# Reshaping a minibinder against AcpK

The surface this minibinder covers on AcpK, a bacterial acyl carrier protein of polyketide biosynthesis, is mostly helical, with exposed hydrophobic side chains bordered by acidic and polar ones. Every structure and binding effect described here is a computed prediction, however plausible, and none is a measurement.

Target sequence: MTVDDIRSLIEQAVRQVVPGIGERRIDASDSLEALGADSMDRADIVMDVLAGMQLRVPLVETFGPRDIGELATRLHALSGQSAQRRG

Starting binder: SILEALKKEIRDKFEAEIPPSEELNQLGELILDEAEEFFEAGTAVDLIEDFGQFMIDVVRERLEEGVPVSEIRGILEPLIEPMQ

In silico complex, binder last:
Amino acid sequence: MTVDDIRSLIEQAVRQVVPGIGERRIDASDSLEALGADSMDRADIVMDVLAGMQLRVPLVETFGPRDIGELATRLHALSGQSAQRRG
Amino acid sequence: SILEALKKEIRDKFEAEIPPSEELNQLGELILDEAEEFFEAGTAVDLIEDFGQFMIDVVRERLEEGVPVSEIRGILEPLIEPMQ
């Protein structure tokens, strides 16, 4: 699963979770907060994306990123680390 | 200790942002217990601090919306272990 695939999952989740997002353009430089997501909306978005990736990490491990691009990169890195630790 | 400093940071932020009450203080203790579990599991301290602030934000936002404290507890519990 590529970073672009993960970014698509994020956009899909944002459109499902954030009220009033509609057809608004979503850019990698947007933060979830700037798109209108409150703290619970952000958690819901990330949990939806993790489910779509079939990635089982604690929610706390997804914190740090400031925008959608950084979030996609972080989740991609977590998916690679999980695969390496399956040993 | 690093763990004591981490818990103090989160507790101070909770007390600064959340009105004191017996029920709300119990939510603060729930957050601190989970921070300790994450620390012992090896989670980076910066992430635990960010998660602690996130949990505080959820409590504050729900209180501002008039959500009963008993319902806020039910909102927090899935966030602690959503992937298990």

At the start, the binder's third helix runs from the target's V60 and F63 to its D38, S39 and M40, while the fourth helix also touches M40. Each candidate edits the reference, the best binder so far, and is compared with it.

## Around the target's V60, F63 and M40

With F38D, T43I and D50E in place, predicted binding rises. Binder positions 38 and 43 still rest on the target's V60, a natural partner for isoleucine. The longer E50 stays on the target's F63 and adds a hydrogen bond to the G64 backbone. The edits share the credit and all enter the reference.

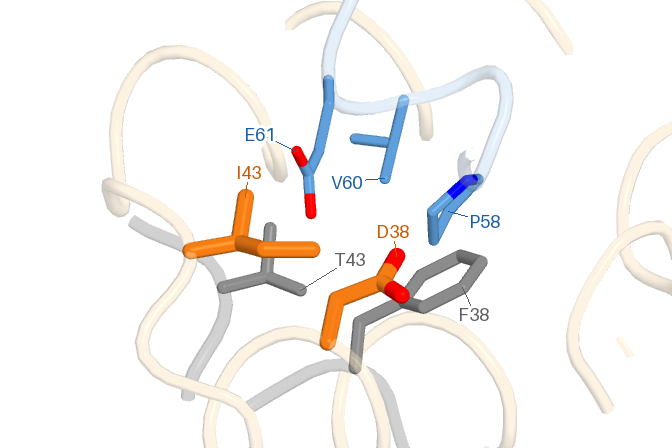
T43I and F38D near the target's P58, V60 and E61, with old side chains gray, new ones orange and target residues blue. Throughout, dashed lines are the polar contacts of just the one model drawn; the text counts only contacts that most of the models share.

I75M against the reference gives the candidate the predicted advantage, and it is kept. Isoleucine sits against the target's M40, whereas methionine only grazes it, so the contacts do not explain the gain.

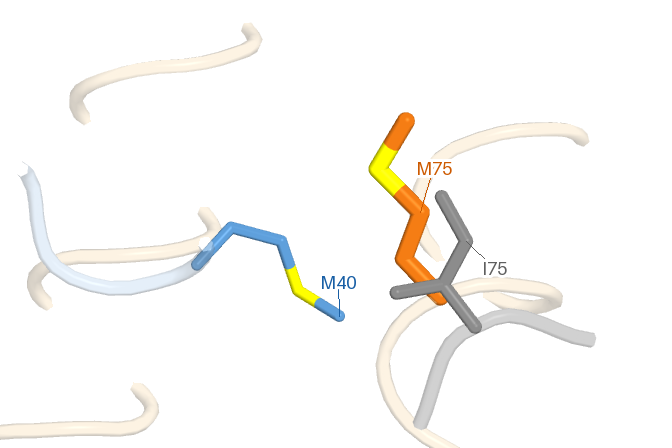
I75M beside the target's M40.

The candidate with E50Q and F51M has lower predicted affinity and is dropped. Glutamine keeps the hydrogen bond to the target's G64 but loses a salt bridge to R42 seen in this model of the reference. Methionine meets the target's L59, V60 and F63, as phenylalanine does. The lost charge or the lost ring could be responsible.

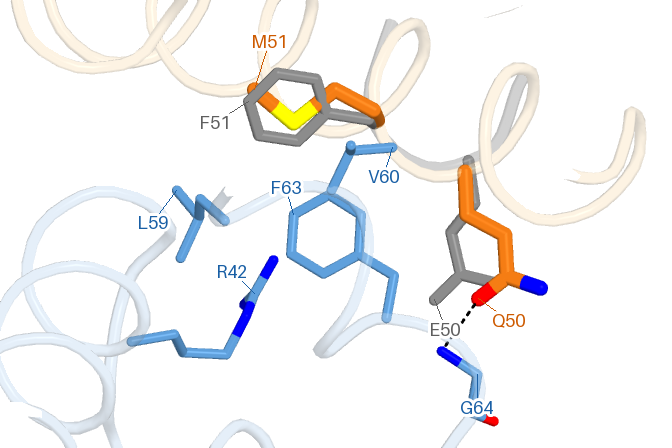
F51M and E50Q with the target's R42, L59, V60, F63 and G64.

When L79S is introduced, predicted binding declines, so leucine stays. From the fourth helix, leucine reaches the target's M40, M47 and L59, while serine merely brushes L59. A small polar side chain probably leaves this hydrophobic patch poorly covered.

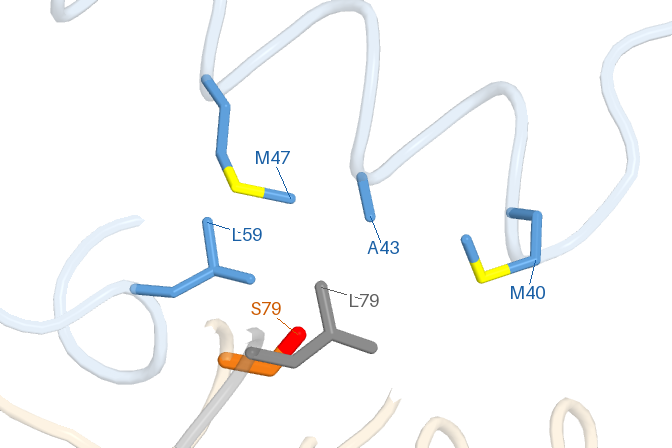
L79S facing the target's M40, A43, M47 and L59.

## Along the third helix

When D38V and E61T are applied, binding is expected to weaken sharply, and neither is kept. Valine sits more closely on the target's V60 than aspartate does. Threonine, however, loses the hydrogen bonds that the binder's E61 makes to the side chain and backbone of the target's S39. That loss is the likelier cause, though the pair leaves it unproven.

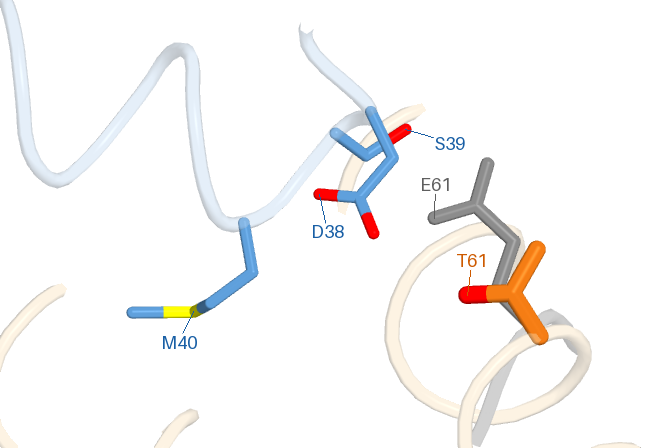
E61T near the target's D38, S39 and M40.

Consider F14H with R62K, which improves predicted binding and becomes the reference. Lysine preserves arginine's salt bridge to the target's D38 and also lies against M40. Position 14, in the first helix, has no lasting target contact before or after, but an indirect contribution cannot be excluded.

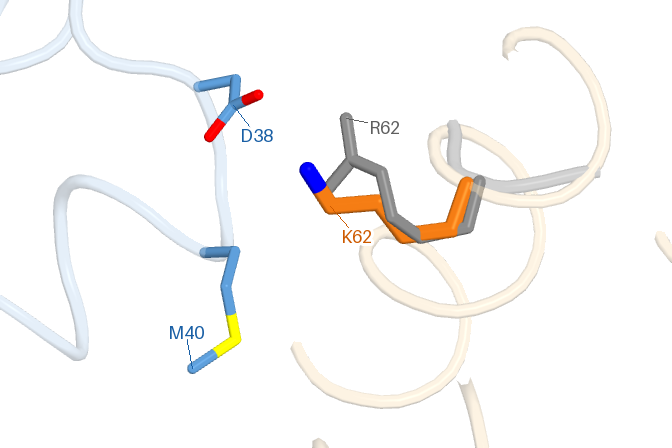
R62K with the target's D38 and M40.

With E50D in place, predicted binding falls, so glutamate remains. Aspartate has the same charge but is a methylene shorter, and it only skims the target's F63 and G64. Reach appears to matter for both the ring contact and the backbone hydrogen bond.

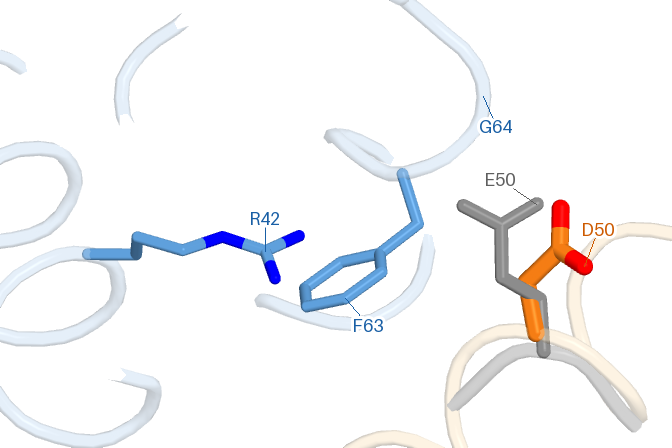
E50D near the target's R42, F63 and G64.

E61S against the reference leaves the predicted advantage with the reference. Serine removes a negative charge from beside the target's D38, which might seem helpful, but it also loses hold of S39. Glutamate's hydrogen bonds apparently outweigh the repulsion.

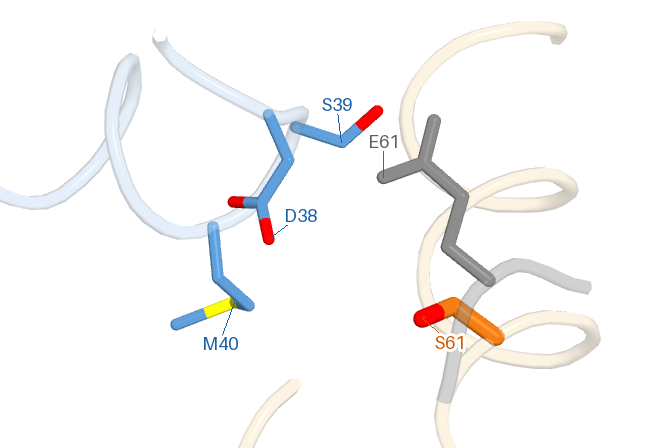
E61S beside the target's D38, S39 and M40.

## Across the target's S39, A43 and M47

The candidate with F54L and P78K has higher predicted affinity, and both edits are carried forward. Leucine gives up phenylalanine's contacts with the target's S39 and A43 but keeps F63. Where proline had no steady partner, lysine forms a salt bridge with the target's D44 and lies along M47. The binder's V58 and E61 also settle against the target's M40 and S39 respectively, hinting at a closer overall fit.

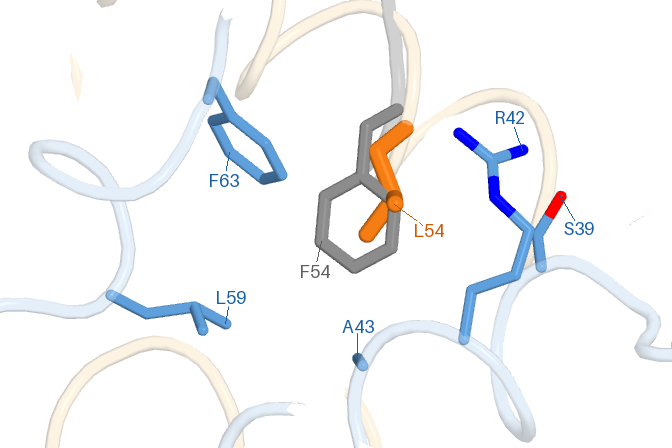
F54L among the target's S39, R42, A43, L59 and F63.

When E9F and L54F are introduced, predicted binding declines and the reference stands. Position 9 stays clear of the target. The restored ring at 54 regains the target's S39 and A43, but the binder's L79 loses M47. Bulk here may hinder packing elsewhere, although E9F could also contribute.

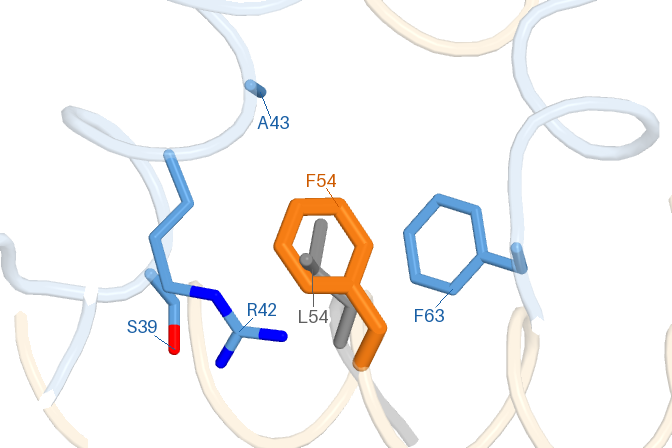
L54F with the target's S39, R42, A43 and F63.

When K62R and K78F are applied, binding should weaken, so both lysines stay. Arginine keeps the salt bridge to the target's D38. Phenylalanine trades the bridge to D44 for contact with M40 while retaining M47. The binder's M75 loses the target's M40 and its E61 packs less against S39, so the ring may disturb its neighbours.

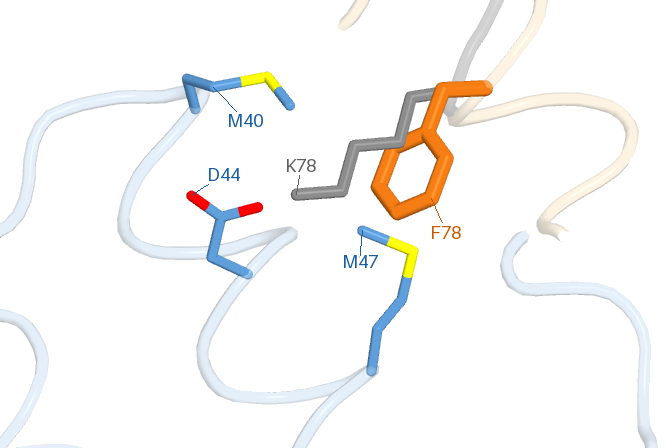
K78F facing the target's M40, D44 and M47.

Consider D57L with E61F, which greatly worsens predicted binding and is discarded. No reliable bound arrangement emerges, so the new contacts cannot be read. In the reference, D57 grazes the target's S39 and E61 hydrogen-bonds to it, something neither hydrophobic replacement can do.

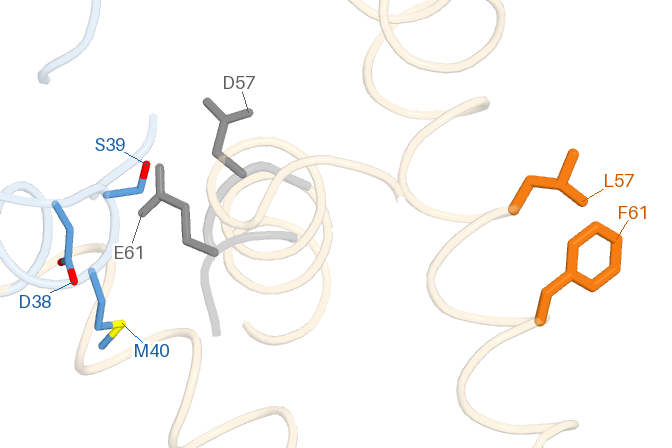
E61F and D57L, laid onto the reference's pose, near the target's D38, S39 and M40.

## From the target's F63 to its D44

With E50Q, F51I and L54I in place, predicted binding falls steeply, and the candidate is set aside. Again the model cannot place the binder with confidence. All three original residues touch the target's F63. Isoleucine, branched close to the backbone, may suit this surface poorly, but no single edit can be blamed.

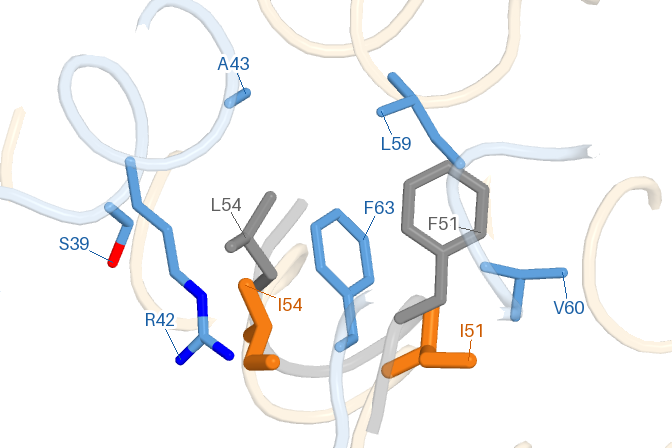
F51I and L54I with the target's S39, R42, A43, L59, V60 and F63.

F51D with L54Y, set against the reference, gives the reference a large predicted advantage. Tyrosine adds hydrogen bonds to the target's backbone at S39 and A43, but aspartate loses L59 and puts a charge against V60 and F63. The binder's V58, E61 and L79 also lose packing. The new bonds probably cannot repay the cost of a buried charge and a disturbed fit.

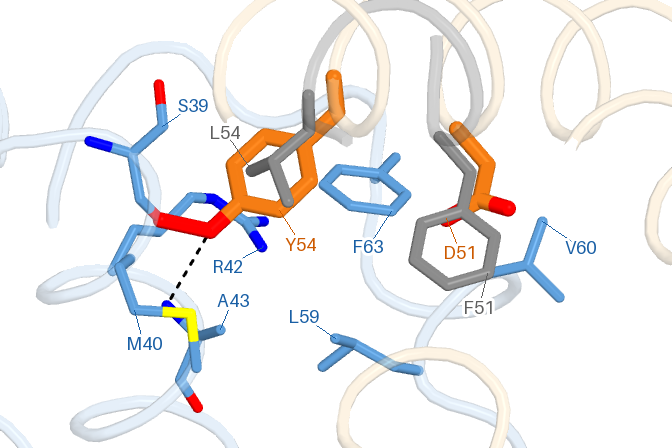
L54Y and F51D among the target's S39, M40, R42, A43, L59, V60 and F63.

The K78L candidate roughly matches the reference in predicted affinity, and lysine is retained. Leucine keeps the contact with the target's M47 without the salt bridge to D44. The bridge therefore seems dispensable, perhaps because exposed charges are already well solvated by water.

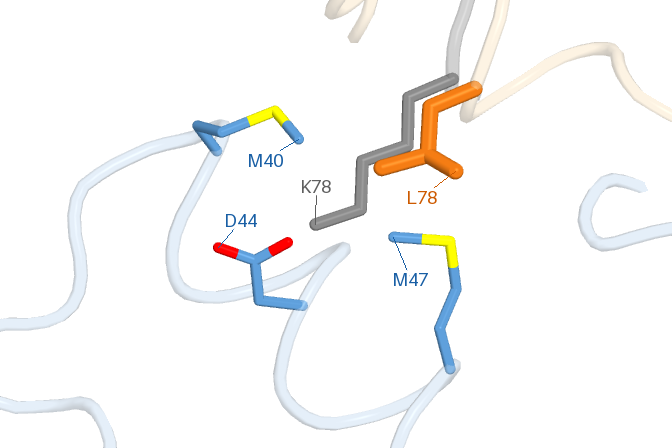
K78L near the target's M40, D44 and M47.

## Around the target's S39 and its hydrophobic neighbours

When I43S, D57T and V58I are introduced, predicted binding declines, and none is adopted. Serine exchanges packing on the target's V60 and E61 for a hydrogen bond to that glutamate. T57 moves onto the target's S39, and I58 keeps valine's contacts with S39 and M40, while the binder's E61 loses its packing on S39. Either an uncovered V60 or crowding at S39 could explain the decline.

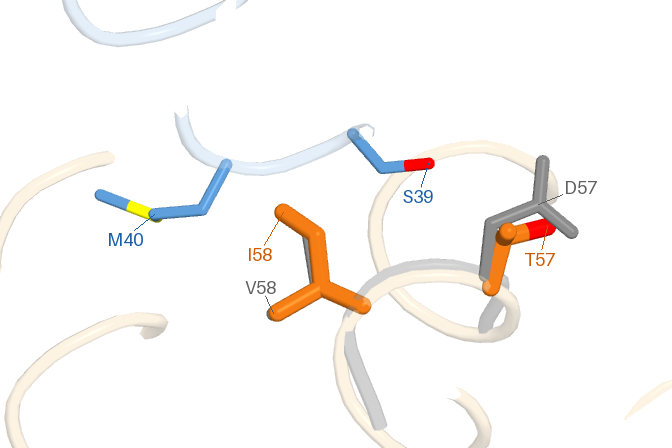
V58I and D57T beside the target's S39 and M40.

When E61L is applied, binding is expected to weaken greatly, so glutamate stays. Leucine finds no steady partner, and the binder's K62 loses its salt bridge to the target's D38. The binder's D57 now hydrogen-bonds to the target's S39 and its E50 pairs with R42, evidently without making up the loss.

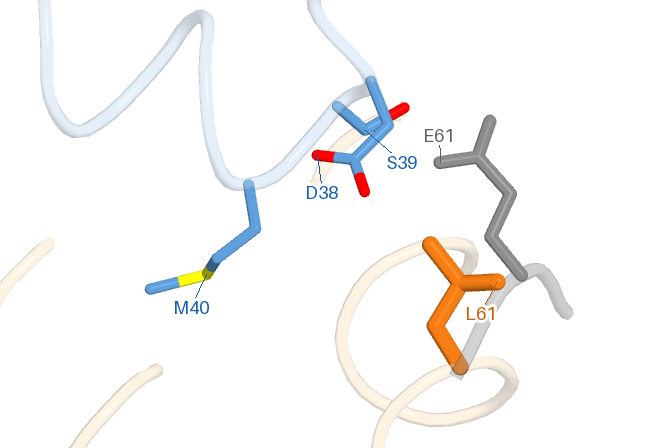
E61L near the target's D38, S39 and M40.

Consider L79F, which worsens predicted binding and is not kept. The ring retains the target's M40, M47 and L59 and adds A43, while the distant binder residue I43 loses the target's E61. With serine also scoring below leucine, this site seems to need a medium-sized hydrophobic group.

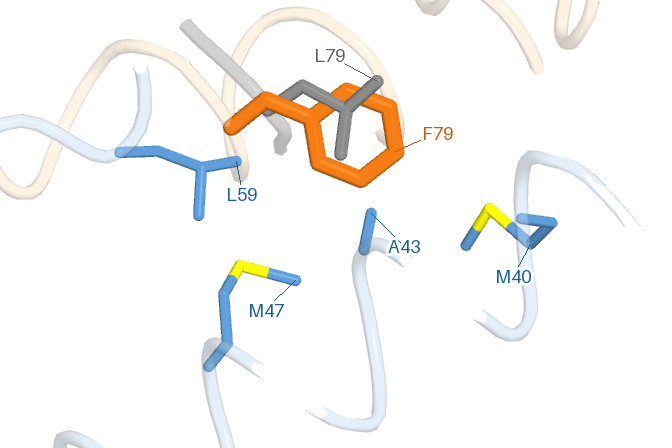
L79F against the target's M40, A43, M47 and L59.

With E50L and L54I in place, predicted binding falls sharply, leaving the reference unchanged. Both new residues touch the target's F63, but leucine cannot hydrogen-bond to G64. The binder's F51 also loses the target's L59, and its E61 loses packing on S39, suggesting that the helix sits less well.

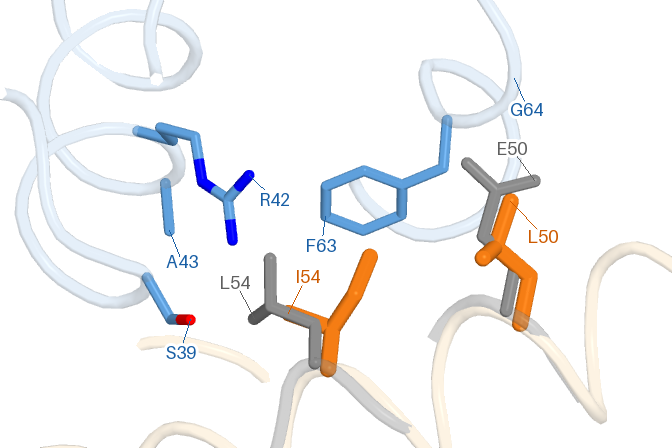
L54I and E50L with the target's S39, R42, A43, F63 and G64.

## The interface as a whole

The best design carries F14H, F38D, T43I, D50E, F54L, R62K, I75M and P78K. It is predicted to bind far better than the start, with a confidently modelled interface.

Final binder: SILEALKKEIRDKHEAEIPPSEELNQLGELILDEAEEDFEAGIAVDLIEEFGQLMIDVVREKLEEGVPVSEIRGMLEKLIEPMQ

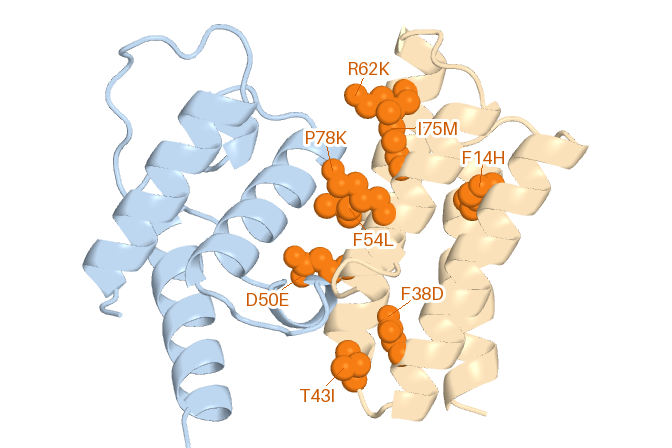
The final complex, with the target pale blue, the binder pale orange and side chains that differ from the start as orange spheres.

The predictions favor a hydrophobic centre held between polar anchors. The binder's I43, L47, F51 and L54 cover the target's L59, V60 and F63, while V58, M75 and L79 gather around the target's M40. Leucine is preferred at 79 and probably at 54. Lysine or leucine serves at 78, against the target's M47.

The anchors are both binder glutamates: E61 hydrogen-bonds to the target's S39 despite the nearby D38, and E50 reaches across F63 to the G64 backbone. Lysine at 62 supplies a positive partner for the target's D38. The predictions argue against shortening either glutamate or making it hydrophobic, and against shrinking or enlarging L79. On the weaker evidence of combined edits, they also discourage a charge at 51, isoleucine at 54 and aromatic rings at 54 or 78.